Designing a minibinder against a Chloroflexota cupin

Our target is a cupin type-2 domain-containing protein from Chloroflexota.

Here is its sequence: MPFCNIKSRPELEVAPNAMTKTFWGENMLLSLIKLQPHTEVPTHRHTHEQVGIVLEGEVLLWIGNEQCLLKSGDCFIVPSNVDHGACTEASHSLIADIFSPIREEFIY

And here is the binder we start from: GEKEKNKQLQRLFFDMFAKARPFQFRVLKRLEKKGLDINNMSPEEFLKEFKKMKFDEKEEKVMEKYGDEFLKRLEKLVKQ

Predicted complex (target, then binder):
Amino acid sequence: MPFCNIKSRPELEVAPNAMTKTFWGENMLLSLIKLQPHTEVPTHRHTHEQVGIVLEGEVLLWIGNEQCLLKSGDCFIVPSNVDHGACTEASHSLIADIFSPIREEFIY
Amino acid sequence: GEKEKNKQLQRLFFDMFAKARPFQFRVLKRLEKKGLDINNMSPEEFLKEFKKMKFDEKEEKVMEKYGDEFLKRLEKLVKQ
């Protein structure tokens, strides 16, 4: 079924106060992650290449040794096995991420 | 060159305040309000802007813990 129902999709916890809804095809996984205000996704890495776009709010994102404050419409690329993390301050952030290949821990 | 010094600036800022990410967020936000981006700044330019910043009570506590060492290392980087 090619159309996804976001409203009915159960949330998956990525970190405290960081919840995602995921959908996947054969080779790619879409993650719609919401970070509450004052939330941190600690530094981590994964083999999957990740691209993303901030849909709402603001987020500090660090990728390797670089960091950037991102706003709605800003895009980023996380190469395979590169350390990265994120945090919010006063506002929430909604981010769309795409992983390839599929991140199996995000399948449910 | 300028790109290498910028990478050193970003690494220093990232590492020095690793336990104070909200402080990093707020510093970068102040730069953004002036149309500045840490990714395109020299250490000297960043130092000038950083010294102009006025910090609230929570931010001053961060500066009490990490500020002196950060400024010492940043000034060394400016002199390179």

Every verdict on binding comes from a predicted score for the interface, and the structures too are computed rather than measured.

We begin with two substitutions in the binder's second helix, Arg21Ile and Arg26Asn, and the calculation disfavors them. Originally, Arg21 rests against the target's Trp62, and Arg26 forms a salt bridge with the target's Glu89. Neither replacement is as long as arginine or carries its charge, and the variant cannot be placed reliably on the target. Either loss could be responsible, and the starting design remains the current lead.

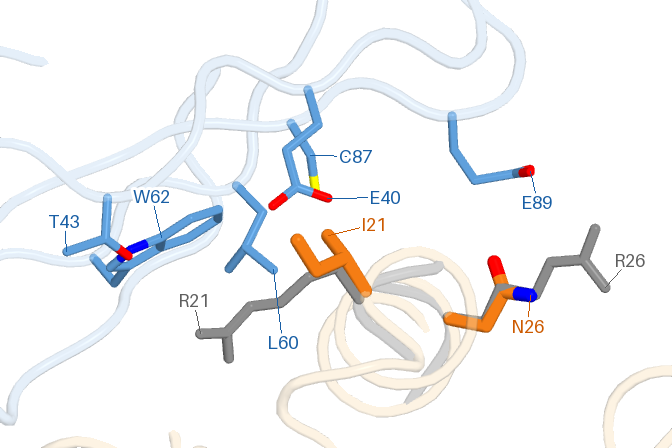
Arg21Ile and Arg26Asn are laid onto the earlier design's pose, with old side chains in gray, new ones in orange and target residues, including Trp62 and Glu89, in blue. Dashes in these pictures mark polar contacts in a single prediction; the text goes by what most predictions agree on, which may be fewer bonds.

Further along that helix we have Glu32Asp, and the modelled interface improves. Both acids form a salt bridge with the target's Lys71 while sitting near the like charge of its Glu58. The new contacts are in the first helix, where binder Phe13 meets target Gln67 and binder Phe14 meets target Asn65. Perhaps the shorter side chain lets the binder settle differently. This design becomes the current lead.

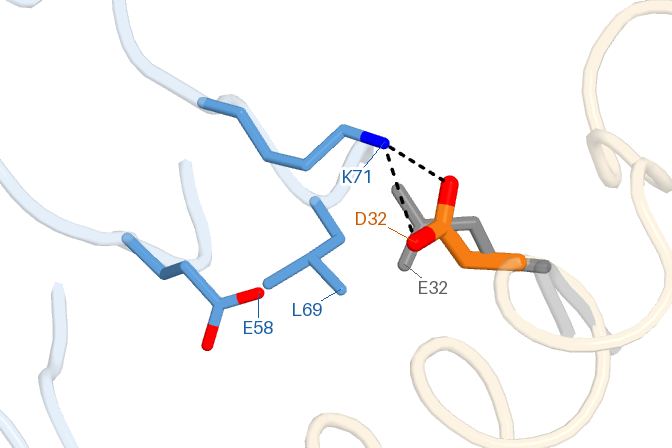
Glu32Asp is shown with target residues Glu58, Leu69 and Lys71.

The next design combines Arg26Tyr and Lys29Val, also in the second helix, and is expected to be a much weaker binder. Arg26 and Lys29 pair with the target's Glu89 and Glu58, respectively, and with both replaced no dependable binding arrangement emerges. Removing two positive charges opposite these acids is the likely problem, though we cannot divide the blame.

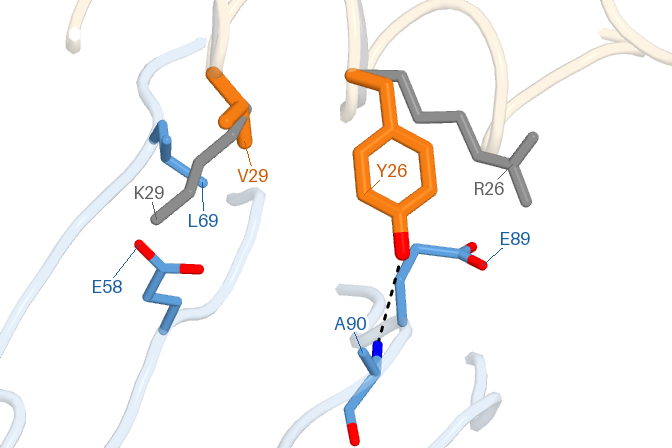
Arg26Tyr and Lys29Val appear beside target residues Glu58, Leu69 and Glu89.

Now take Phe13Thr, in the first helix, which leaves the score about level. The ring lying against the target's Gln67 gives way to a hydroxyl that hydrogen bonds to it. Elsewhere in the binder, Pro22 and Gln24 gain contacts while Phe14 and Lys29 lose some. These changes seem to cancel, and we keep phenylalanine.

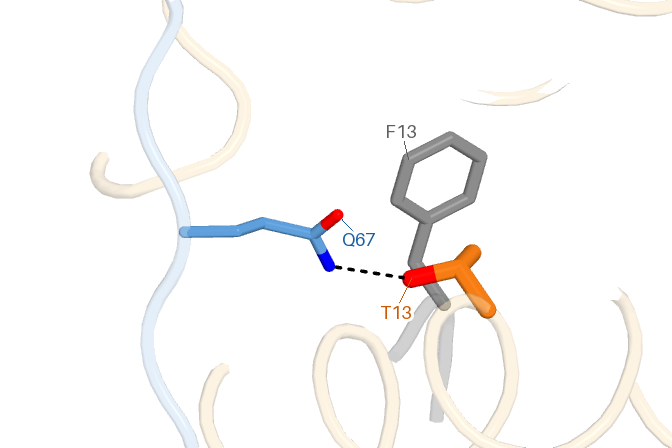
Phe13Thr is shown next to the target's Gln67.

Asp37Val, in a binder loop, makes no real difference to the calculation. Aspartate only grazes the target's Cys68, and valine finds no lasting contact. A hydrophobic side chain presumably has little to bury itself against here, and the current lead stands.

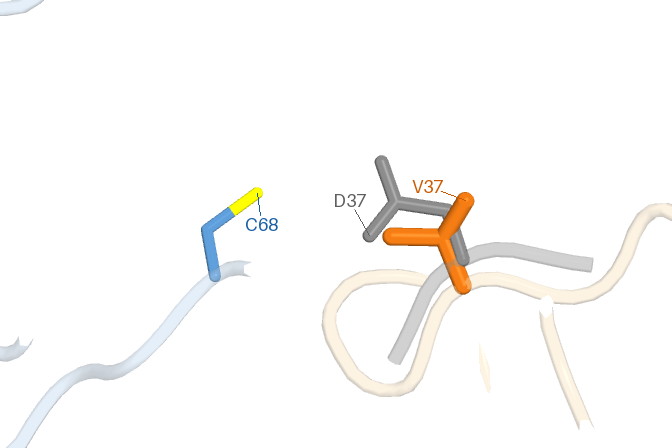
Asp37Val is drawn with the target's Cys68.

Back in the second helix, with Lys29Leu, the modelled interaction gets weaker. Lysine does two jobs here: its hydrocarbon stem can lie against the target's Leu69, while its charged tip pairs with the target's Glu58. Leucine keeps only the Leu69 contact, and the binder's Phe13 and Phe14 also lose contacts. This single substitution suggests that hydrophobic contact alone is not enough at position 29, so lysine stays.

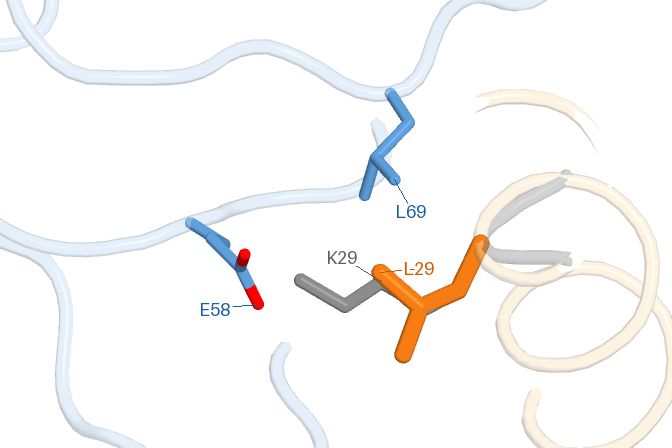
Lys29Leu appears with target residues Glu58 and Leu69.

Next come Phe14Asn and Asp15His, neighbors in the first helix, and the modelled interface improves greatly. Phe14 leans on the target's Trp62, Asn65 and Gln67. Asn14 stays against Asn65, hydrogen bonds to the backbone of target Gly64, and uses its own backbone to bond with Gln67. His15 adds a hydrogen bond to Asn65, where aspartate had no regular partner. The binder's Arg11, Arg21 and Gln24 gain contacts too, including a bond between the backbones of Arg11 and target Asn65.

This target loop appears to suit polar partners that can satisfy its hydrogen bonding groups. We cannot credit either substitution alone, and both go forward in the current lead.

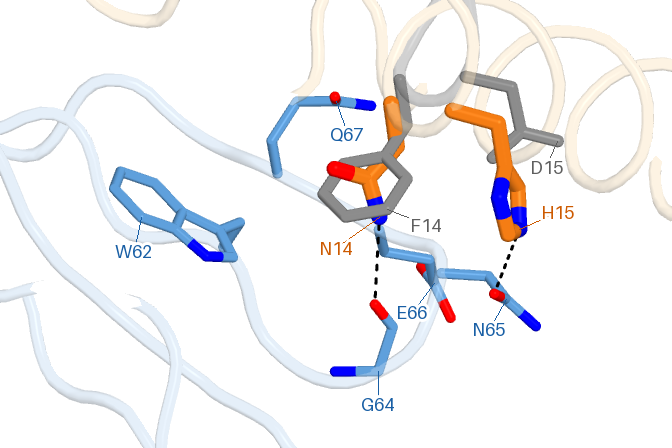
Phe14Asn and Asp15His are shown with target residues Trp62, Gly64, Asn65 and Gln67.

Arg21Asn with Leu28Phe, both in the second helix, is strongly disfavored by the calculation. Arg21 now spans the target's Glu40, Trp62 and Cys87; the shorter asparagine bonds to Glu40 and touches Trp62 but misses Cys87. Position 28 trades the target's Cys68 for its Leu60 and Gln67. Meanwhile, the first helix loses its hydrogen bonds to the backbone of the target loop, so the pair may shift the whole binder. Neither is kept.

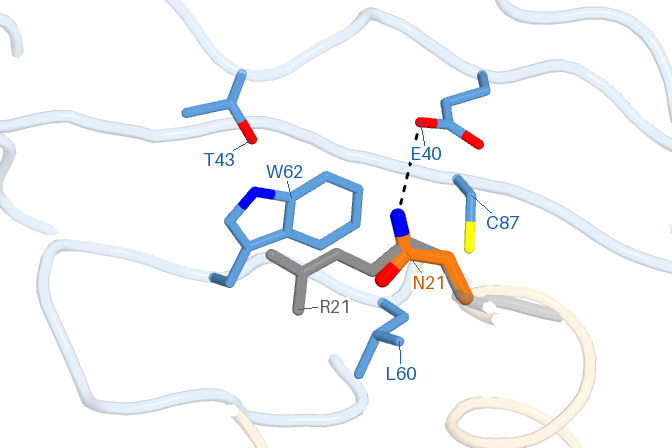
Arg21Asn is drawn among target residues Glu40, Trp62 and Cys87.

With His15Arg in the first helix and Phe25Thr in the second, the modelled interface deteriorates sharply. Phe25 lies across a broad target patch made of Glu58, Val59, Leu60, Leu69, Cys87, Thr88 and Glu89, of which the small threonine reaches only Glu89. Arg15 merely brushes target Asn65, without histidine's hydrogen bond. Uncovering that partly hydrophobic patch is probably costly, although both substitutions may contribute, and we leave them behind.

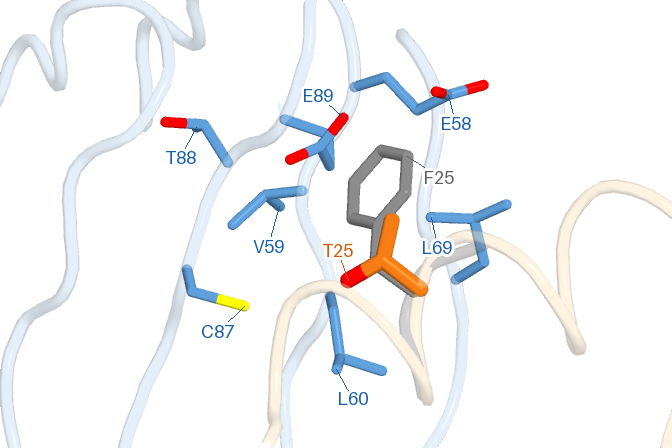
Phe25Thr is shown with target residues including Val59, Leu60, Leu69 and Glu89.

A design carrying Gln10Lys in the first helix, with Phe25Trp and Asp32Glu in the second, is far inferior by the score. Gln10 hydrogen bonds with the target's Glu66 and Gln67, including the latter's backbone, whereas lysine offers just a salt bridge to Glu66. Tryptophan, despite its size, loses the target's Val59, Cys87 and Thr88. Glu32 keeps the same partners as aspartate, so suspicion falls mainly on the other two. The current lead is unchanged.

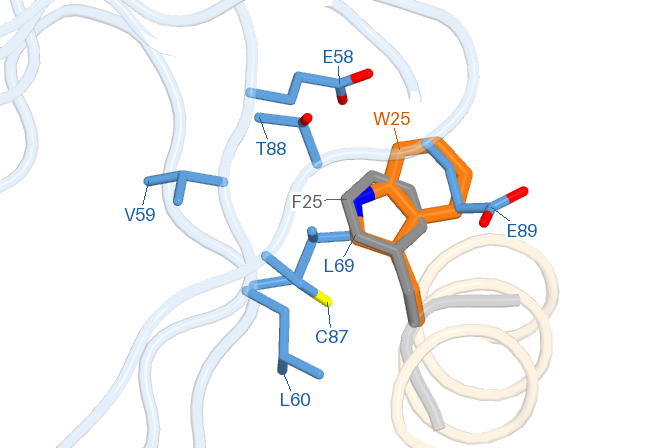
Phe25Trp appears with target residues including Val59, Leu60, Cys87 and Thr88.

Now consider Arg11Tyr and Lys29Pro, one in each of these helices. This design is expected to be a far weaker binder. In the current lead, Arg11 contacts target Asn65 and Lys29 pairs with target Glu58, but the variant has no trustworthy placement to inspect. Proline removes the charge and lacks the backbone hydrogen a helix needs, a plausible cause that we cannot separate from the tyrosine. Both are dropped.

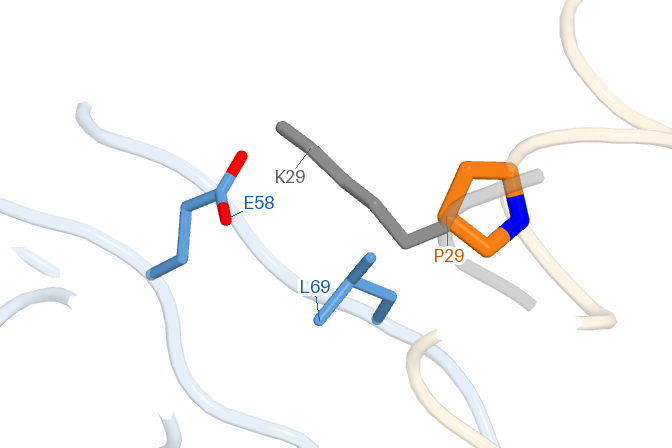
Lys29Pro is drawn beside target residues Glu58 and Leu69.

When Gln10Lys is paired with Asn14Glu in the first helix, the modelled interaction gets weaker. Lys10 again exchanges glutamine's hydrogen bonds for a salt bridge to target Glu66. Glu14 touches the target's Asn65 and Gln67 but loses the bond to its Gly64 backbone. An amide can both donate and accept hydrogen bonds, which may suit this stretch better than a charge does. We retain both amides.

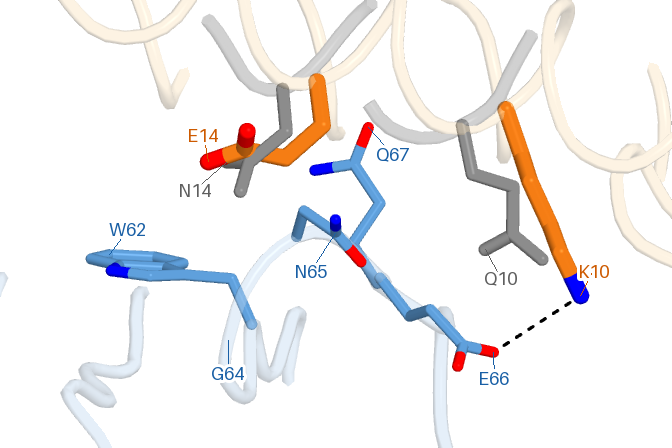
Gln10Lys and Asn14Glu are shown with target residues Gly64, Asn65, Glu66 and Gln67.

Gln10Asn together with Phe25Trp is disfavored by the calculation. The shorter amide still bonds to the backbone of target Gln67 but gives up glutamine's other hydrogen bonds. Tryptophan reaches the target's Ala90 while again missing its Val59 and Cys87, and binder Asn14 loses its bond to target Gly64. The larger ring may fit the patch less well, though this design does not isolate it. Neither substitution goes forward.

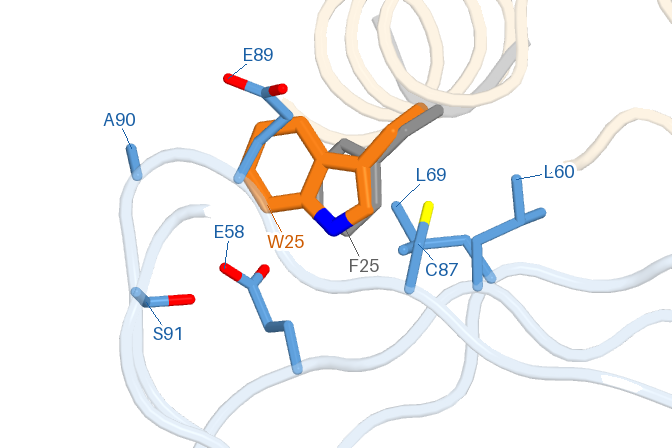
Phe25Trp is drawn with target residues including Leu60, Leu69, Cys87 and Ala90.

The next design has Arg11Ala in the first helix, Asp32Glu in the second and Asp37Asn in the loop, and it is superior by the score. Ala11 still touches target Asn65, though without the backbone hydrogen bond. Glu32 keeps the salt bridge to target Lys71, and position 37 stays essentially clear of the target.

Elsewhere, binder Arg21 gains a hydrogen bond to target Thr43, and binder Gln24 and Leu28 meet the target's Leu60 and Gln67, respectively, while binder Asn14 loses some contacts. The second helix may sit better, but the contacts do not reveal which substitution helps. All three enter the current lead.

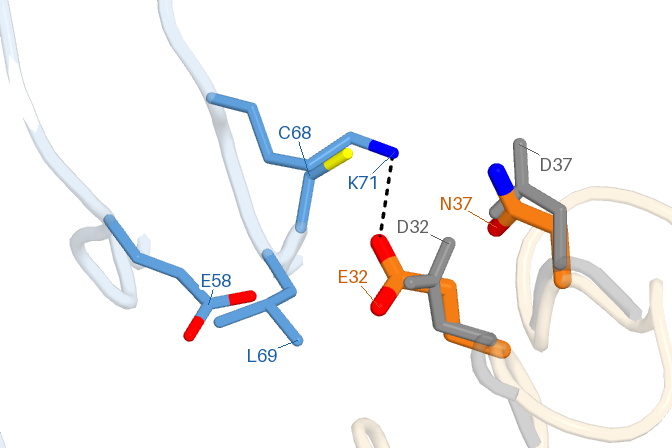
Asp32Glu and Asp37Asn appear with target residues Glu58, Cys68, Leu69 and Lys71.

With Phe13Tyr in the first helix and Arg21Tyr in the second, the modelled interaction gets much weaker. Tyr13 preserves the contact with target Gln67. Tyr21 still covers the target's Glu40, Trp62 and Cys87, but lacks the hydrogen bond to its Thr43 and brings no positive charge near Glu40. The binder's Gln24 and Leu28 also lose contacts. Arginine's polar tip may matter, although Tyr13 could share the blame, and we keep neither tyrosine.

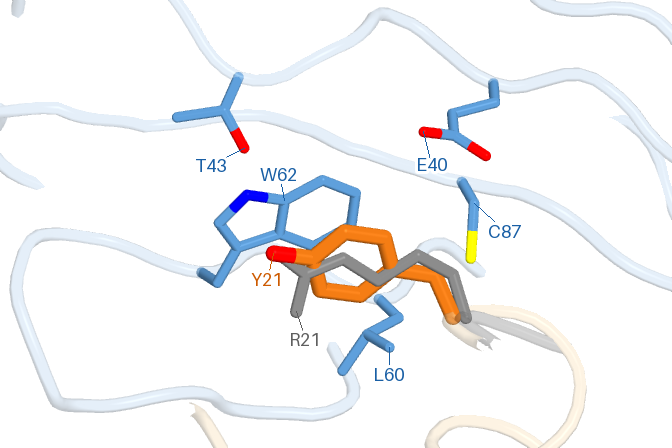
Arg21Tyr is shown among target residues Glu40, Thr43, Trp62 and Cys87.

Arg21Lys, Phe25Gln and Leu28Gly, all in the second helix, are heavily disfavored as a set, and the calculation cannot settle on how the variant docks. Lysine keeps the charge but has less reach toward target Thr43, glutamine puts a polar group where the ring covered target Leu60 and Leu69, and glycine removes the side chain touching target Gln67 while tending to loosen a helix. Any of these could hurt, and the current lead stays.

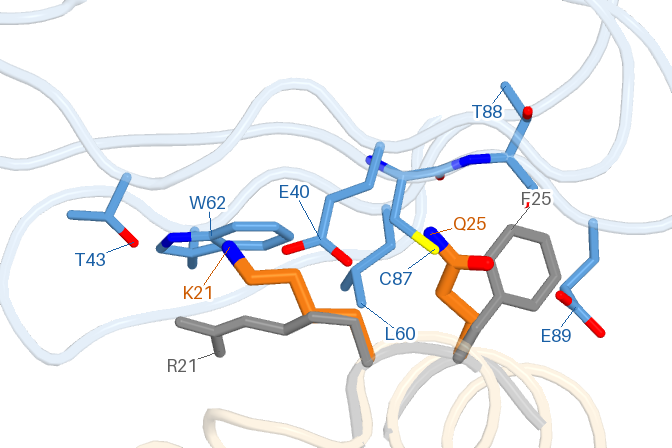
Arg21Lys and Phe25Gln are laid onto the earlier design's pose, near target residues including Glu40, Leu60, Trp62 and Cys87.

Ile38Val, in the binder loop, leaves the modelled interaction about as strong as before. Isoleucine rests on the target's Gln67, while valine, one carbon smaller, hardly reaches it. That contact seems to contribute little, and isoleucine remains.

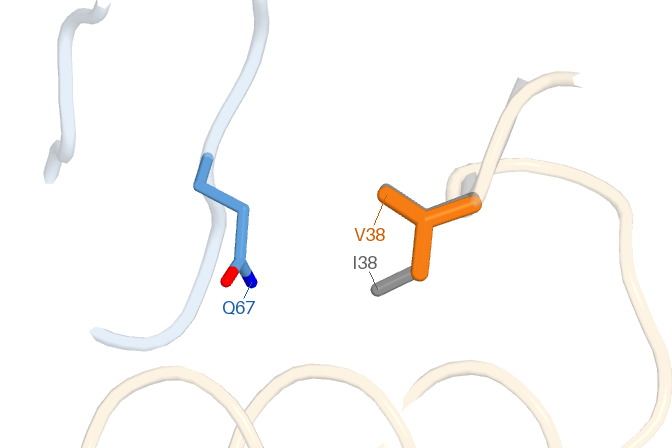
Ile38Val is drawn next to the target's Gln67.

With Phe25Arg alone, in the second helix, the modelled interface deteriorates badly. Arginine forms a salt bridge with the target's Glu58 and still touches its Leu60, Leu69, Cys87 and Glu89, but loses its Val59 and Thr88. The binder's Lys29 also stops resting against Glu58. Apparently a new charge pair cannot make up for a flat, nonpolar ring on this surface, so we keep phenylalanine.

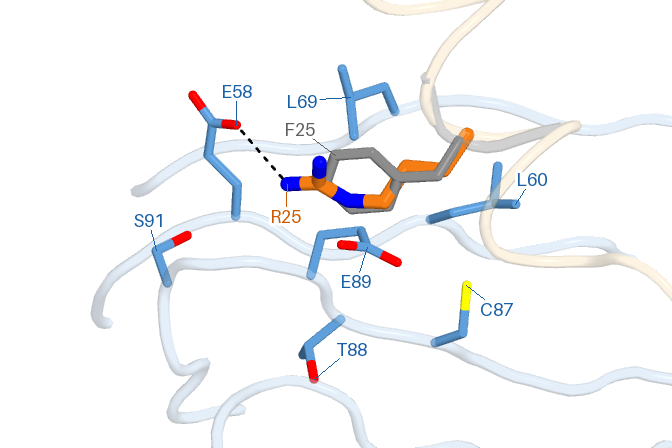
Phe25Arg appears with target residues including Glu58, Leu60, Leu69 and Thr88.

The best design overall therefore carries Arg11Ala, Phe14Asn, Asp15His and Asp37Asn, with position 32 back at its original glutamate. Its interface is confidently predicted, and it is expected to be a much stronger binder than the starting design.

Here is its sequence: GEKEKNKQLQALFNHMFAKARPFQFRVLKRLEKKGLNINNMSPEEFLKEFKKMKFDEKEEKVMEKYGDEFLKRLEKLVKQ

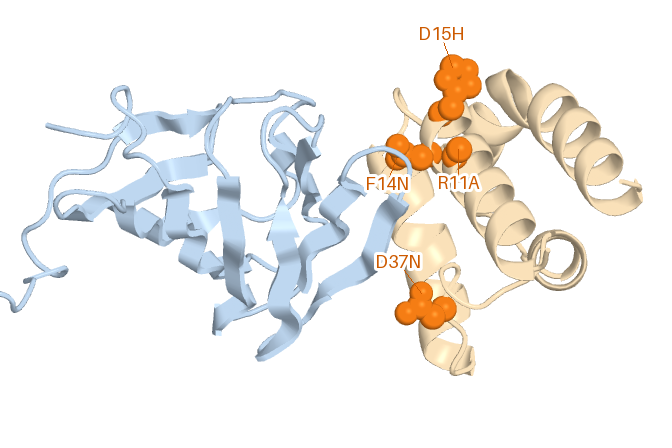
The whole final complex is shown with the target in pale blue, the binder in pale orange and the side chains that differ from the start as orange spheres.

So what does this target want from a binder? In the second helix, the predictions favor phenylalanine at position 25, covering the target strands around Val59, Leu60, Leu69 and Cys87, and lysine at 29, pairing with target Glu58. Single substitutions support both choices. They also favor long, positive arginines at 21, beside the target's Glu40, Thr43 and Trp62, and at 26, opposite its Glu89, although that evidence comes from combined substitutions.

In the first helix, the predictions favor hydrogen bonding partners for the target's Gly64 to Gln67 stretch: glutamine at 10, and asparagine at 14 accompanied by histidine at 15. There is more freedom elsewhere in the binder, with alanine accepted at 11, threonine at 13, either acid at 32, and valine at 37 or 38.

What the predictions suggest avoiding is stripping the positive charges that face the target's acids, putting a smaller, bulkier or charged residue at 25, trading the first helix's interface amides for charges and, more tentatively, placing proline or glycine in the second helix.